# Mutating a minibinder against bacterial dihydrofolate reductase

The starting design is a 64-residue helical minibinder that lies against bacterial dihydrofolate reductase, an enzyme of folate metabolism. The structures and binding effects described here, however plausible, are computed and have not been measured.

Target: MPEIVAIAAVARNGVIGAGGAIPWHVPGDLPRFKRLTKGHVLIMGRKTYESIGRPLPGRSTIVITRNPAWGADGVEVVGSVDRAITRAQQIDPDGPVFIAGGGDIYRAALVRTDRLEITEVDLAPRGDATFPAIDADQWVQTGRDDDHDGFAWVSYTRRV

Starting binder: DEETEEEKKRRRKIFKIVLSLYRRLKRLPSEPPSYTQAIIRLLYEKLFAFVMFSDDDDYDDYFN

The binder's second helix makes most of the contact, laying Tyr44, Leu47, Phe48, Val51, Met52 and Phe53 across a largely hydrophobic surface formed by the target's Pro27, Leu30, Pro31, Phe33, Ile52, Leu56 and Pro57. Tyr22 in the first helix meets the target's His25, while Asp60 and Phe63 in the third cover its Pro31. An acidic binder loop hydrogen-bonds to the target's Lys34 and Lys38.

Each variant is built on the best design so far, the template, and compared with it. Mutations always refer to the binder.

1. Does p.Tyr22Phe with p.Phe53Glu qualify as an improvement? It doesn't; predicted binding is about flat, so the template stays. Phe22 keeps the target's Pro27 but loses the contact and backbone hydrogen bond with His25. Glu53 gives up the target's Leu56 and forms a salt bridge with Arg54. Neighbouring contacts also shift, and the gains and losses may simply cancel.

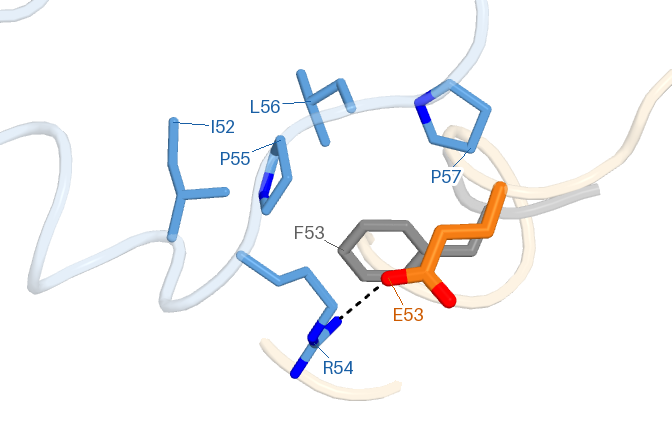
The p.Phe53Glu site, with the old side chain in gray, the new one in orange and target residues, including Arg54, Leu56 and Pro57, in blue. Dashes in these pictures mark polar contacts in a single prediction; the discussion ignores those that don't recur across predictions.

2. Do p.Tyr22Phe and p.Asp60Glu leave binding better or worse? Better, by prediction, and both enter the template. Phe22 again sheds the hydrogen bond to the target's His25 while resting on Pro27. In the third helix, Glu60 keeps the contact with the target's Pro31 and adds a salt bridge to Arg35. Its extra methylene plausibly helps it reach, though the credit belongs to the pair.

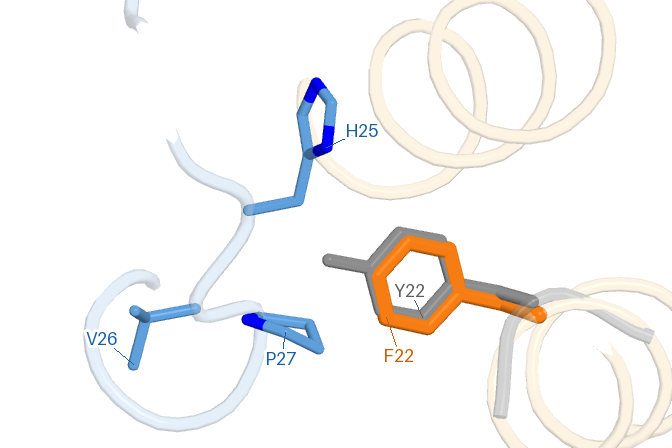
The p.Tyr22Phe site beside the target's His25, Val26 and Pro27.

3. Is combining p.Phe22Tyr, p.Tyr44Phe and p.Met52Phe a good idea? A bad one: predicted affinity falls steeply, and the binder cannot be placed reliably. In the template, Tyr44 covers the target's His25 to Pro27 and Leu30, while Met52 fits against Leu30, Phe33 and Leu56. A rigid ring may be too bulky at 52, but the hydroxyls added at 22 and removed at 44 could also matter.

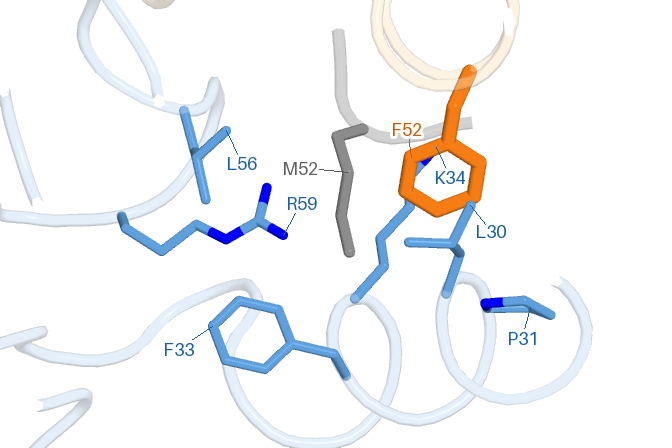
The p.Met52Phe site near the target's Leu30, Phe33 and Leu56, with the variant laid onto the earlier design's pose.

4. Is the set p.Leu47Phe, p.Met52Phe, p.Phe53Leu and p.Glu60Asp favourable? No, it is predicted to be strongly unfavourable, with no dependable binding position. Leu47 only grazes the target in the template, whereas Phe53 lies across its Arg54, Leu56 and Pro57. The variant shrinks that ring, enlarges residues 47 and 52, and shortens the acid facing the target's Arg35. Hydrophobicity alone seems insufficient without the right shape.

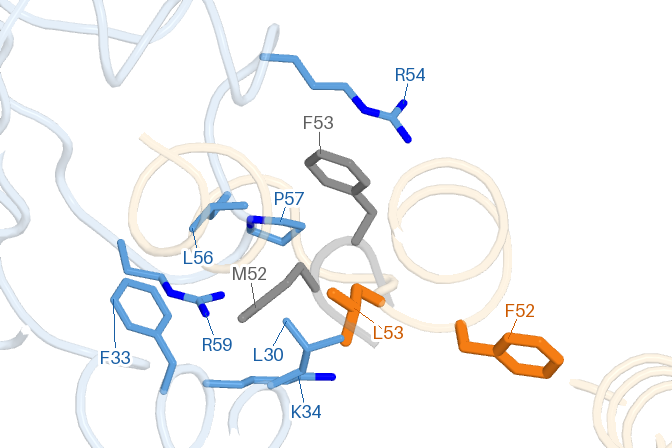
The p.Phe53Leu and p.Met52Phe sites near the target's Phe33, Arg54 and Leu56, with the variant laid onto the earlier design's pose.

5. Does a variant with p.Tyr44Pro and p.Phe53Leu gain or lose affinity? It is predicted to lose a great deal, and its placement becomes uncertain. Proline removes the ring that covered the target's His25 to Leu30 region, and lacks the backbone NH needed within a helix. It probably distorts the main binding helix, although Leu53 may share the blame.

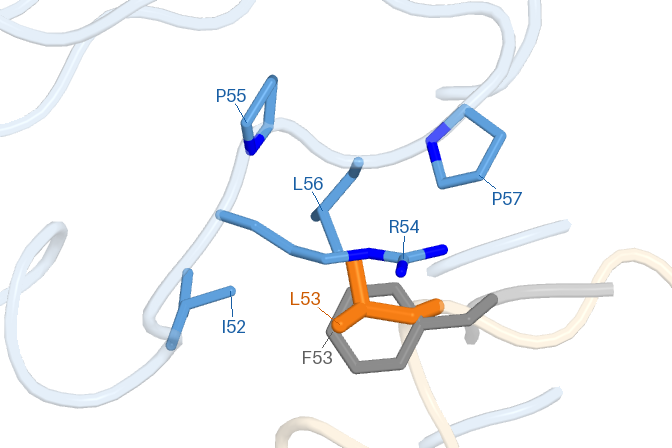
The p.Phe53Leu site beside the target's Arg54, Leu56 and Pro57.

6. Are p.Tyr44Phe, p.Phe53Tyr and p.Asp55Thr expected to enhance or reduce affinity? To reduce it sharply, with no trustworthy complex emerging. The changes look mild: residue 44 loses a hydroxyl, 53 gains one, and loop residue 55, which only brushes the target's Lys38 and Pro57, loses its charge. The template's contacts don't explain so large a fall, though both variants with Phe44 fare badly.

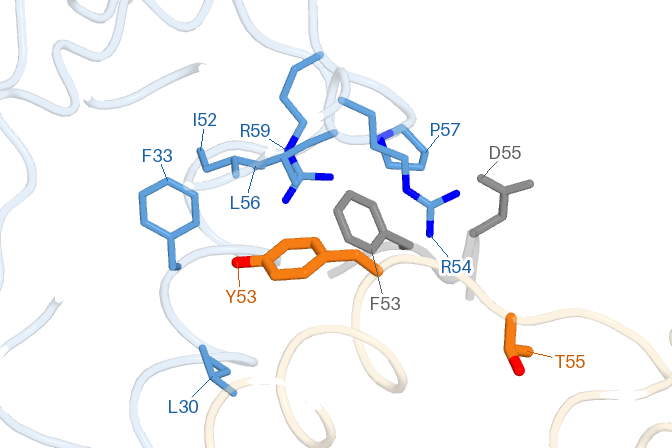
The p.Phe53Tyr and p.Asp55Thr sites near the target's Arg54, Leu56 and Pro57, with the variant laid onto the earlier design's pose.

7. Do p.Asp1Met, p.Thr36Ile, p.Ala49Glu and p.Met52Leu make the cut? They do; predicted binding rises, and all four join the template. Only residue 52 touches the target steadily. Leucine keeps methionine's contacts with the target's Leu30, Phe33 and Leu56 and adds Lys34. A less flexible side chain that still favours helices could suit this hydrophobic patch, but the other mutations may contribute indirectly.

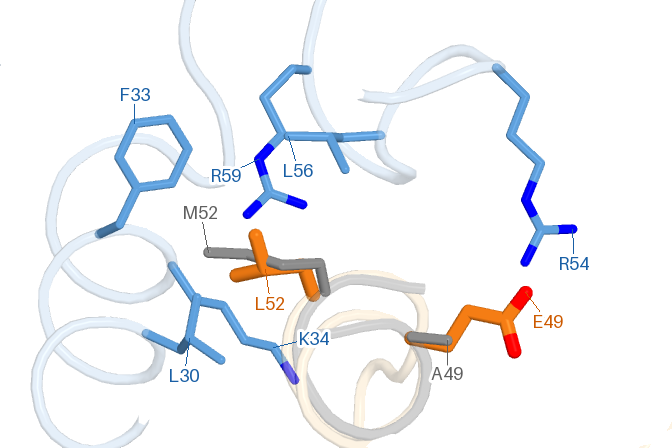
The p.Met52Leu and p.Ala49Glu sites with the target's Leu30, Phe33, Lys34, Arg54 and Leu56.

8. Is binding better or worse with p.Phe22Ile, p.Leu52Ile, p.Glu60Leu and p.Phe63Leu? Far worse in the prediction, which finds no convincing arrangement. The variant removes the rings lying on the target's His25, Pro27, Gly28 and Pro31, along with the acid paired with Arg35. Isoleucine also branches closer to the backbone than leucine and may fit poorly at 52. No single cause can be picked out.

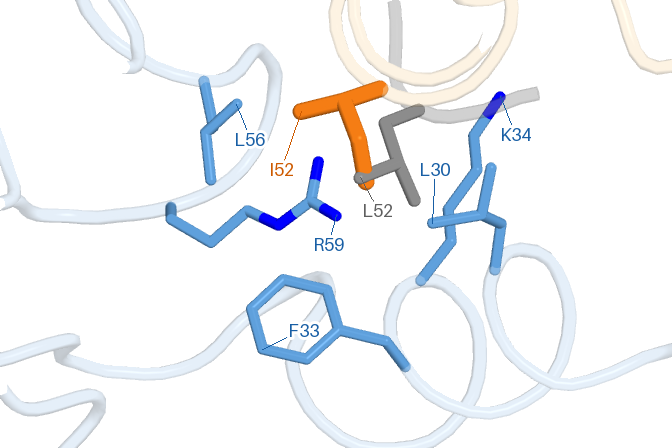
The p.Leu52Ile site among the target's Leu30, Phe33, Lys34 and Leu56.

9. What about p.Ile14Glu, p.Ser30Gly and p.Lys46Met: good idea or bad? Good; computed affinity rises, and this becomes the template. None of these positions touches the target steadily, before or after. The new interaction is a salt bridge from the binder's Glu49 to the target's Arg54. Removing the nearby positive charge of Lys46 might free Glu49 for this, but that is an inference.

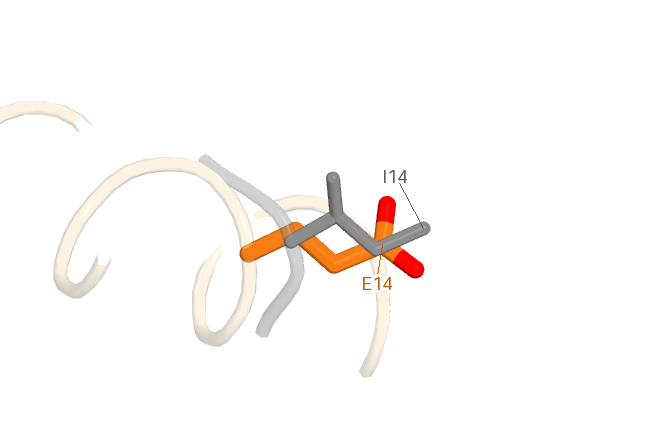
The p.Ile14Glu site, with no target residue close enough to be drawn.

10. Would p.Phe53Arg, p.Ser54Ala, p.Asp55Gln and p.Glu60Ser be favourable together? No, they are predicted to weaken binding. Arg53 loses the target's Leu56 and Pro57 and brings a positive charge close to its Arg54. Gln55 trades a salt bridge with the target's Lys38 for a backbone hydrogen bond, and Ser60 loses the bridge to Arg35. Ala54 preserves its backbone bond to the target's Lys34. The added positive charge and missing acids probably suit this basic surface poorly.

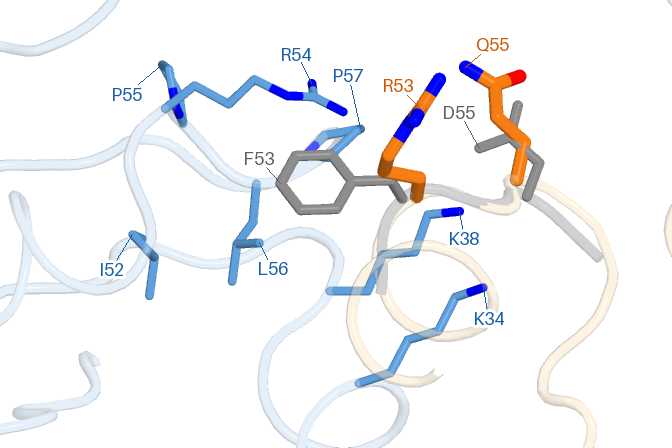
The p.Phe53Arg and p.Asp55Gln sites near the target's Lys34, Lys38, Arg54 and Leu56.

11. Is affinity gained or lost with p.Phe22Tyr, p.Arg41Lys and p.Tyr59Leu? Lost, according to the prediction. Tyr22 restores the hydrogen bond to the backbone of the target's His25, Lys41 touches His25 as arginine did, and residue 59 stays off the interface. Elsewhere, the binder's Asp56 loses its backbone bond to the target's Lys34. The cause is unclear, but an added hydrogen bond evidently guarantees nothing.

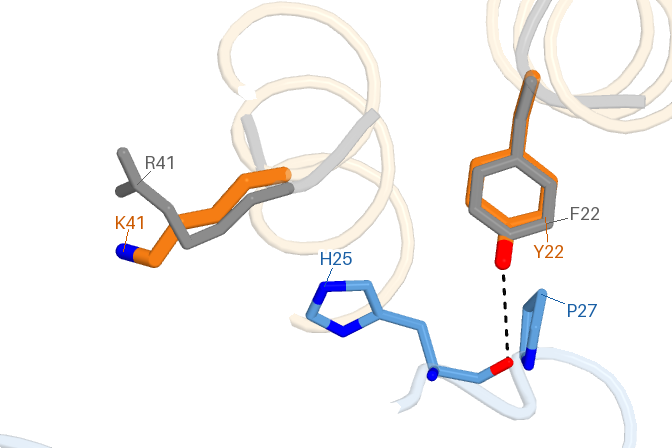
The p.Phe22Tyr and p.Arg41Lys sites beside the target's His25 and Pro27.

12. Should p.Phe22Met, p.Glu49Asp and p.Asp55Asn enhance or reduce affinity? They are expected to reduce it. Met22 retains the target's His25 and Pro27, and the binder's Lys26 gains a hydrogen bond to the His25 backbone. However, the shorter Asp49 no longer pairs with the target's Arg54, and neutral Asn55 lets go of Lys38. These lost salt bridges are a likely explanation.

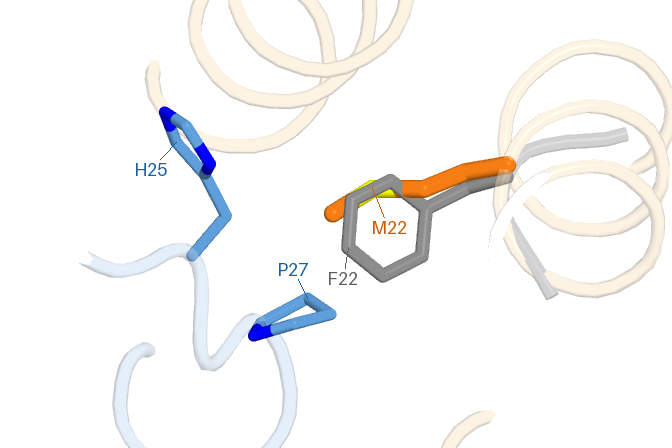
The p.Phe22Met site beside the target's His25 and Pro27.

13. Does p.Phe22Tyr with p.Glu60Asp earn a place in the template? It doesn't; predicted binding goes down. This reverses the pair from variant 2 and supports that result. Yet Tyr22 still touches the target's His25 and Pro27, Asp60 here manages the salt bridge to Arg35, and the binder's Asp57 gains one to Lys38. The contacts don't explain the decline, so the preference for Phe22 with Glu60 may reflect finer geometry or helix stability.

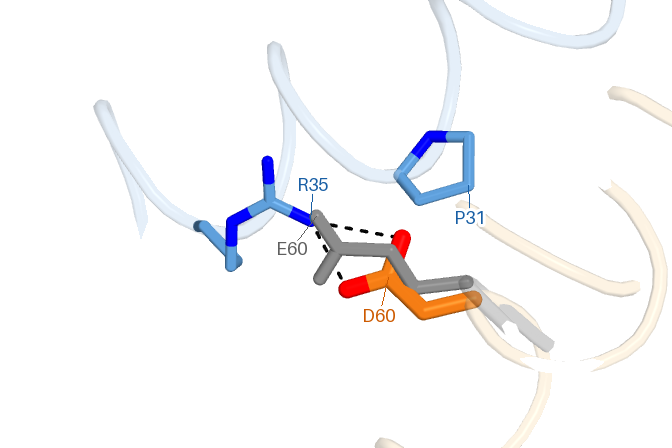
The p.Glu60Asp site beside the target's Pro31 and Arg35.

14. Do p.Tyr44Ile, p.Leu47Phe, p.Glu60Met and p.Phe63Asn make for better or worse binding? Much worse, as modelled, and no reliable complex forms. Residues 44, 47 and 63 all meet the target's Pro27 in the template, and aromatic rings often sit well against proline. The variant removes the rings at 44 and 63 and the acid facing the target's Arg35. A new ring at 47 apparently cannot compensate.

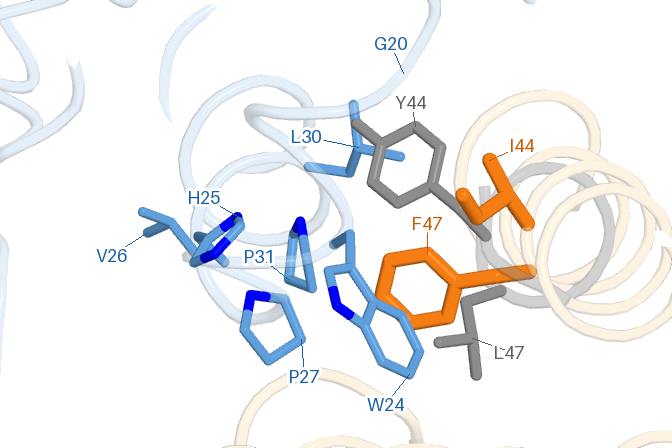
The p.Tyr44Ile and p.Leu47Phe sites near the target's His25, Val26, Pro27 and Leu30.

15. Is it a good idea to combine p.Glu49Gly, p.Phe53Tyr, p.Glu60Leu and p.Phe63Met? No; predicted binding drops a long way. Tyr53 keeps the old contacts and adds hydrogen bonds to the backbone of the target's Ile52 and Arg54, while Met63 touches the same residues as phenylalanine. But Gly49 and Leu60 forfeit the salt bridges to the target's Arg54 and Arg35, and glycine may loosen the helix. These costs plausibly outweigh the new bonds.

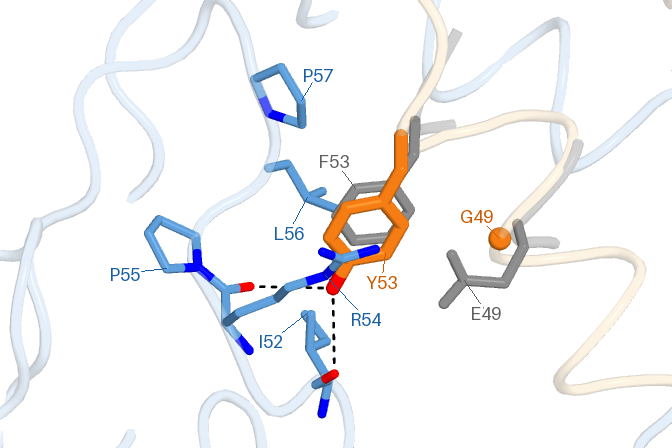
The p.Phe53Tyr and p.Glu49Gly sites near the target's Ile52, Arg54, Leu56 and Pro57.

16. Are p.Phe22Met, p.Tyr44Met, p.Leu47Tyr and p.Phe48Val a favourable set? They are predicted to be very unfavourable. Met22 and Met44 leave the target's His25 and Pro27 for Trp24, and Tyr47 moves from Pro27 to Leu30. Val48 only skims the target's Leu30, where phenylalanine also reached Ile52 and Leu56. The binder's Leu52 loses the target's Phe33 and Lys34 too, suggesting that the binder slides without its central rings.

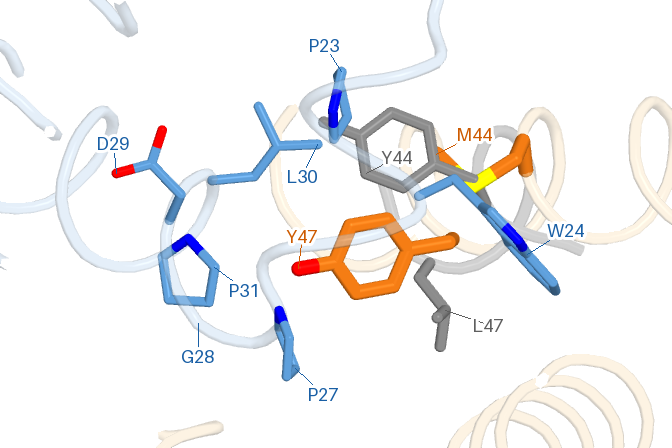
The p.Tyr44Met and p.Leu47Tyr sites near the target's Pro23, Trp24, Pro27 and Leu30.

17. Does affinity rise or fall with p.Glu3Met, p.Leu42Lys, p.Tyr59Leu and p.Asp61Pro? It is predicted to rise, and all four are carried forward. None contacts the target steadily, so the effect is probably indirect. The binder's Phe53 gains the target's Ile52, Phe48 loses Leu56, and Asp57 takes over from Asp55 in pairing with Lys38. These small shifts don't clearly explain the gain. Leu59, also present in variant 11, is at least tolerated here.

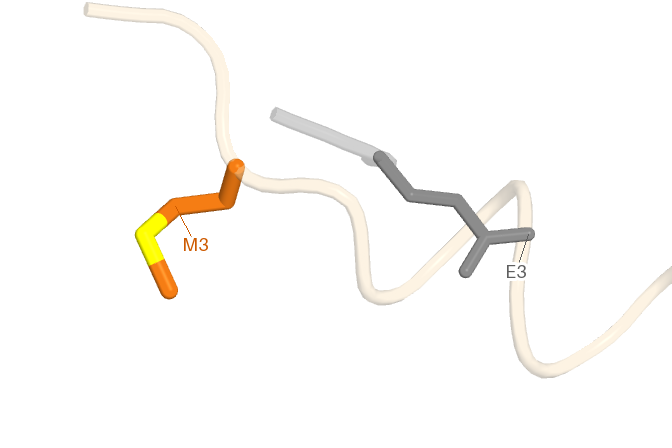
The p.Glu3Met site, with the old binder laid onto the new pose and no target residue close enough to be drawn.

18. Are p.Glu49Tyr, p.Phe53Gln and p.Asp56Tyr expected to be enhancing or reducing? Strongly reducing, with no credible placement of the binder. In the template, Glu49 pairs with the target's Arg54, Phe53 covers its Ile52, Arg54, Leu56 and Pro57, and Asp56 makes a backbone bond to Lys34. Losing the ring at 53 together with both acids probably undermines packing and charge pairing at once.

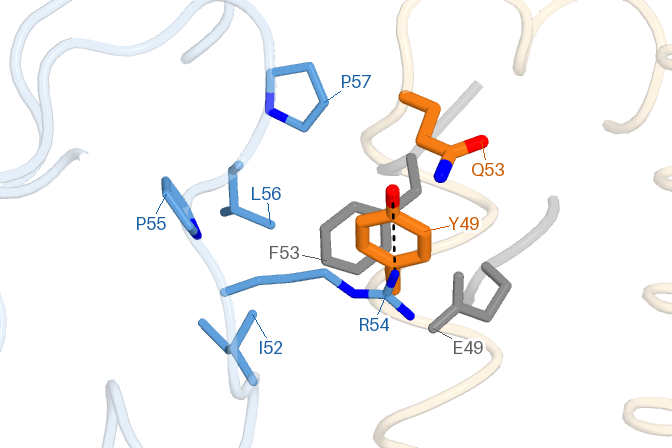
The p.Phe53Gln and p.Glu49Tyr sites near the target's Ile52, Arg54, Leu56 and Pro57.

The best design overall is variant 17, which carries the mutations from variants 2, 7, 9 and 17. It is predicted to bind far better than the start, with a confidently modelled interface.

Final binder: MEMTEEEKKRRRKEFKIVLSLFRRLKRLPGEPPSYIQAIIRKLYEMLFEFVLFSDDDDLEPYFN

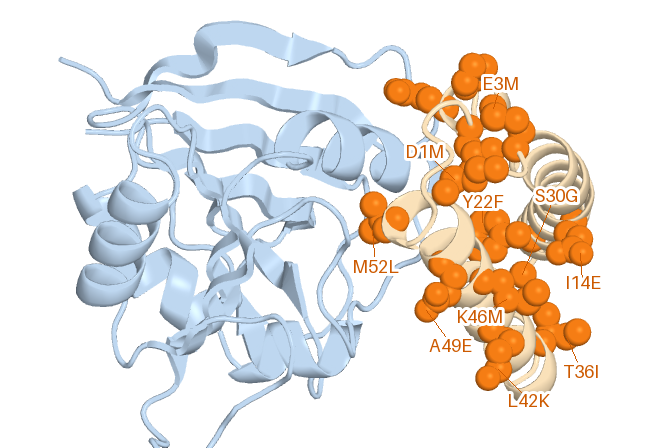
The whole final complex, with the target in pale blue, the binder in pale orange and side chains that differ from the start as orange spheres.

For this target, the predictions favour a hydrophobic centre with an acidic rim, although mutations always come in groups, so individual preferences are inferred. The centre wants aromatic Tyr44, Phe48 and Phe53 along the binder's second helix, spanning the target from His25 through Leu30 to Pro57. Aliphatic Leu47, Val51 and Leu52 fill in, with Leu52 against the target's Phe33. From the flanking helices, Phe22 and Phe63 cover the target's Pro27, and Phe63 extends to Pro31.

At the rim, the predictions favour Glu49 for the target's Arg54, Glu60 for its Arg35, and an acidic loop, where Asp57 pairs with its Lys34 and Lys38. They disfavour stripping these acids, placing a positive charge at binder position 53, or putting proline or glycine into the main helix. Every variant that replaces Tyr44 or Phe63, or puts a ring at 47 or 52, is predicted to bind far worse, and extra hydroxyls at 22 or 53 bring no predicted gain. Positions away from the interface remain worth exploring, provided the central rings and charge pairs stay in place.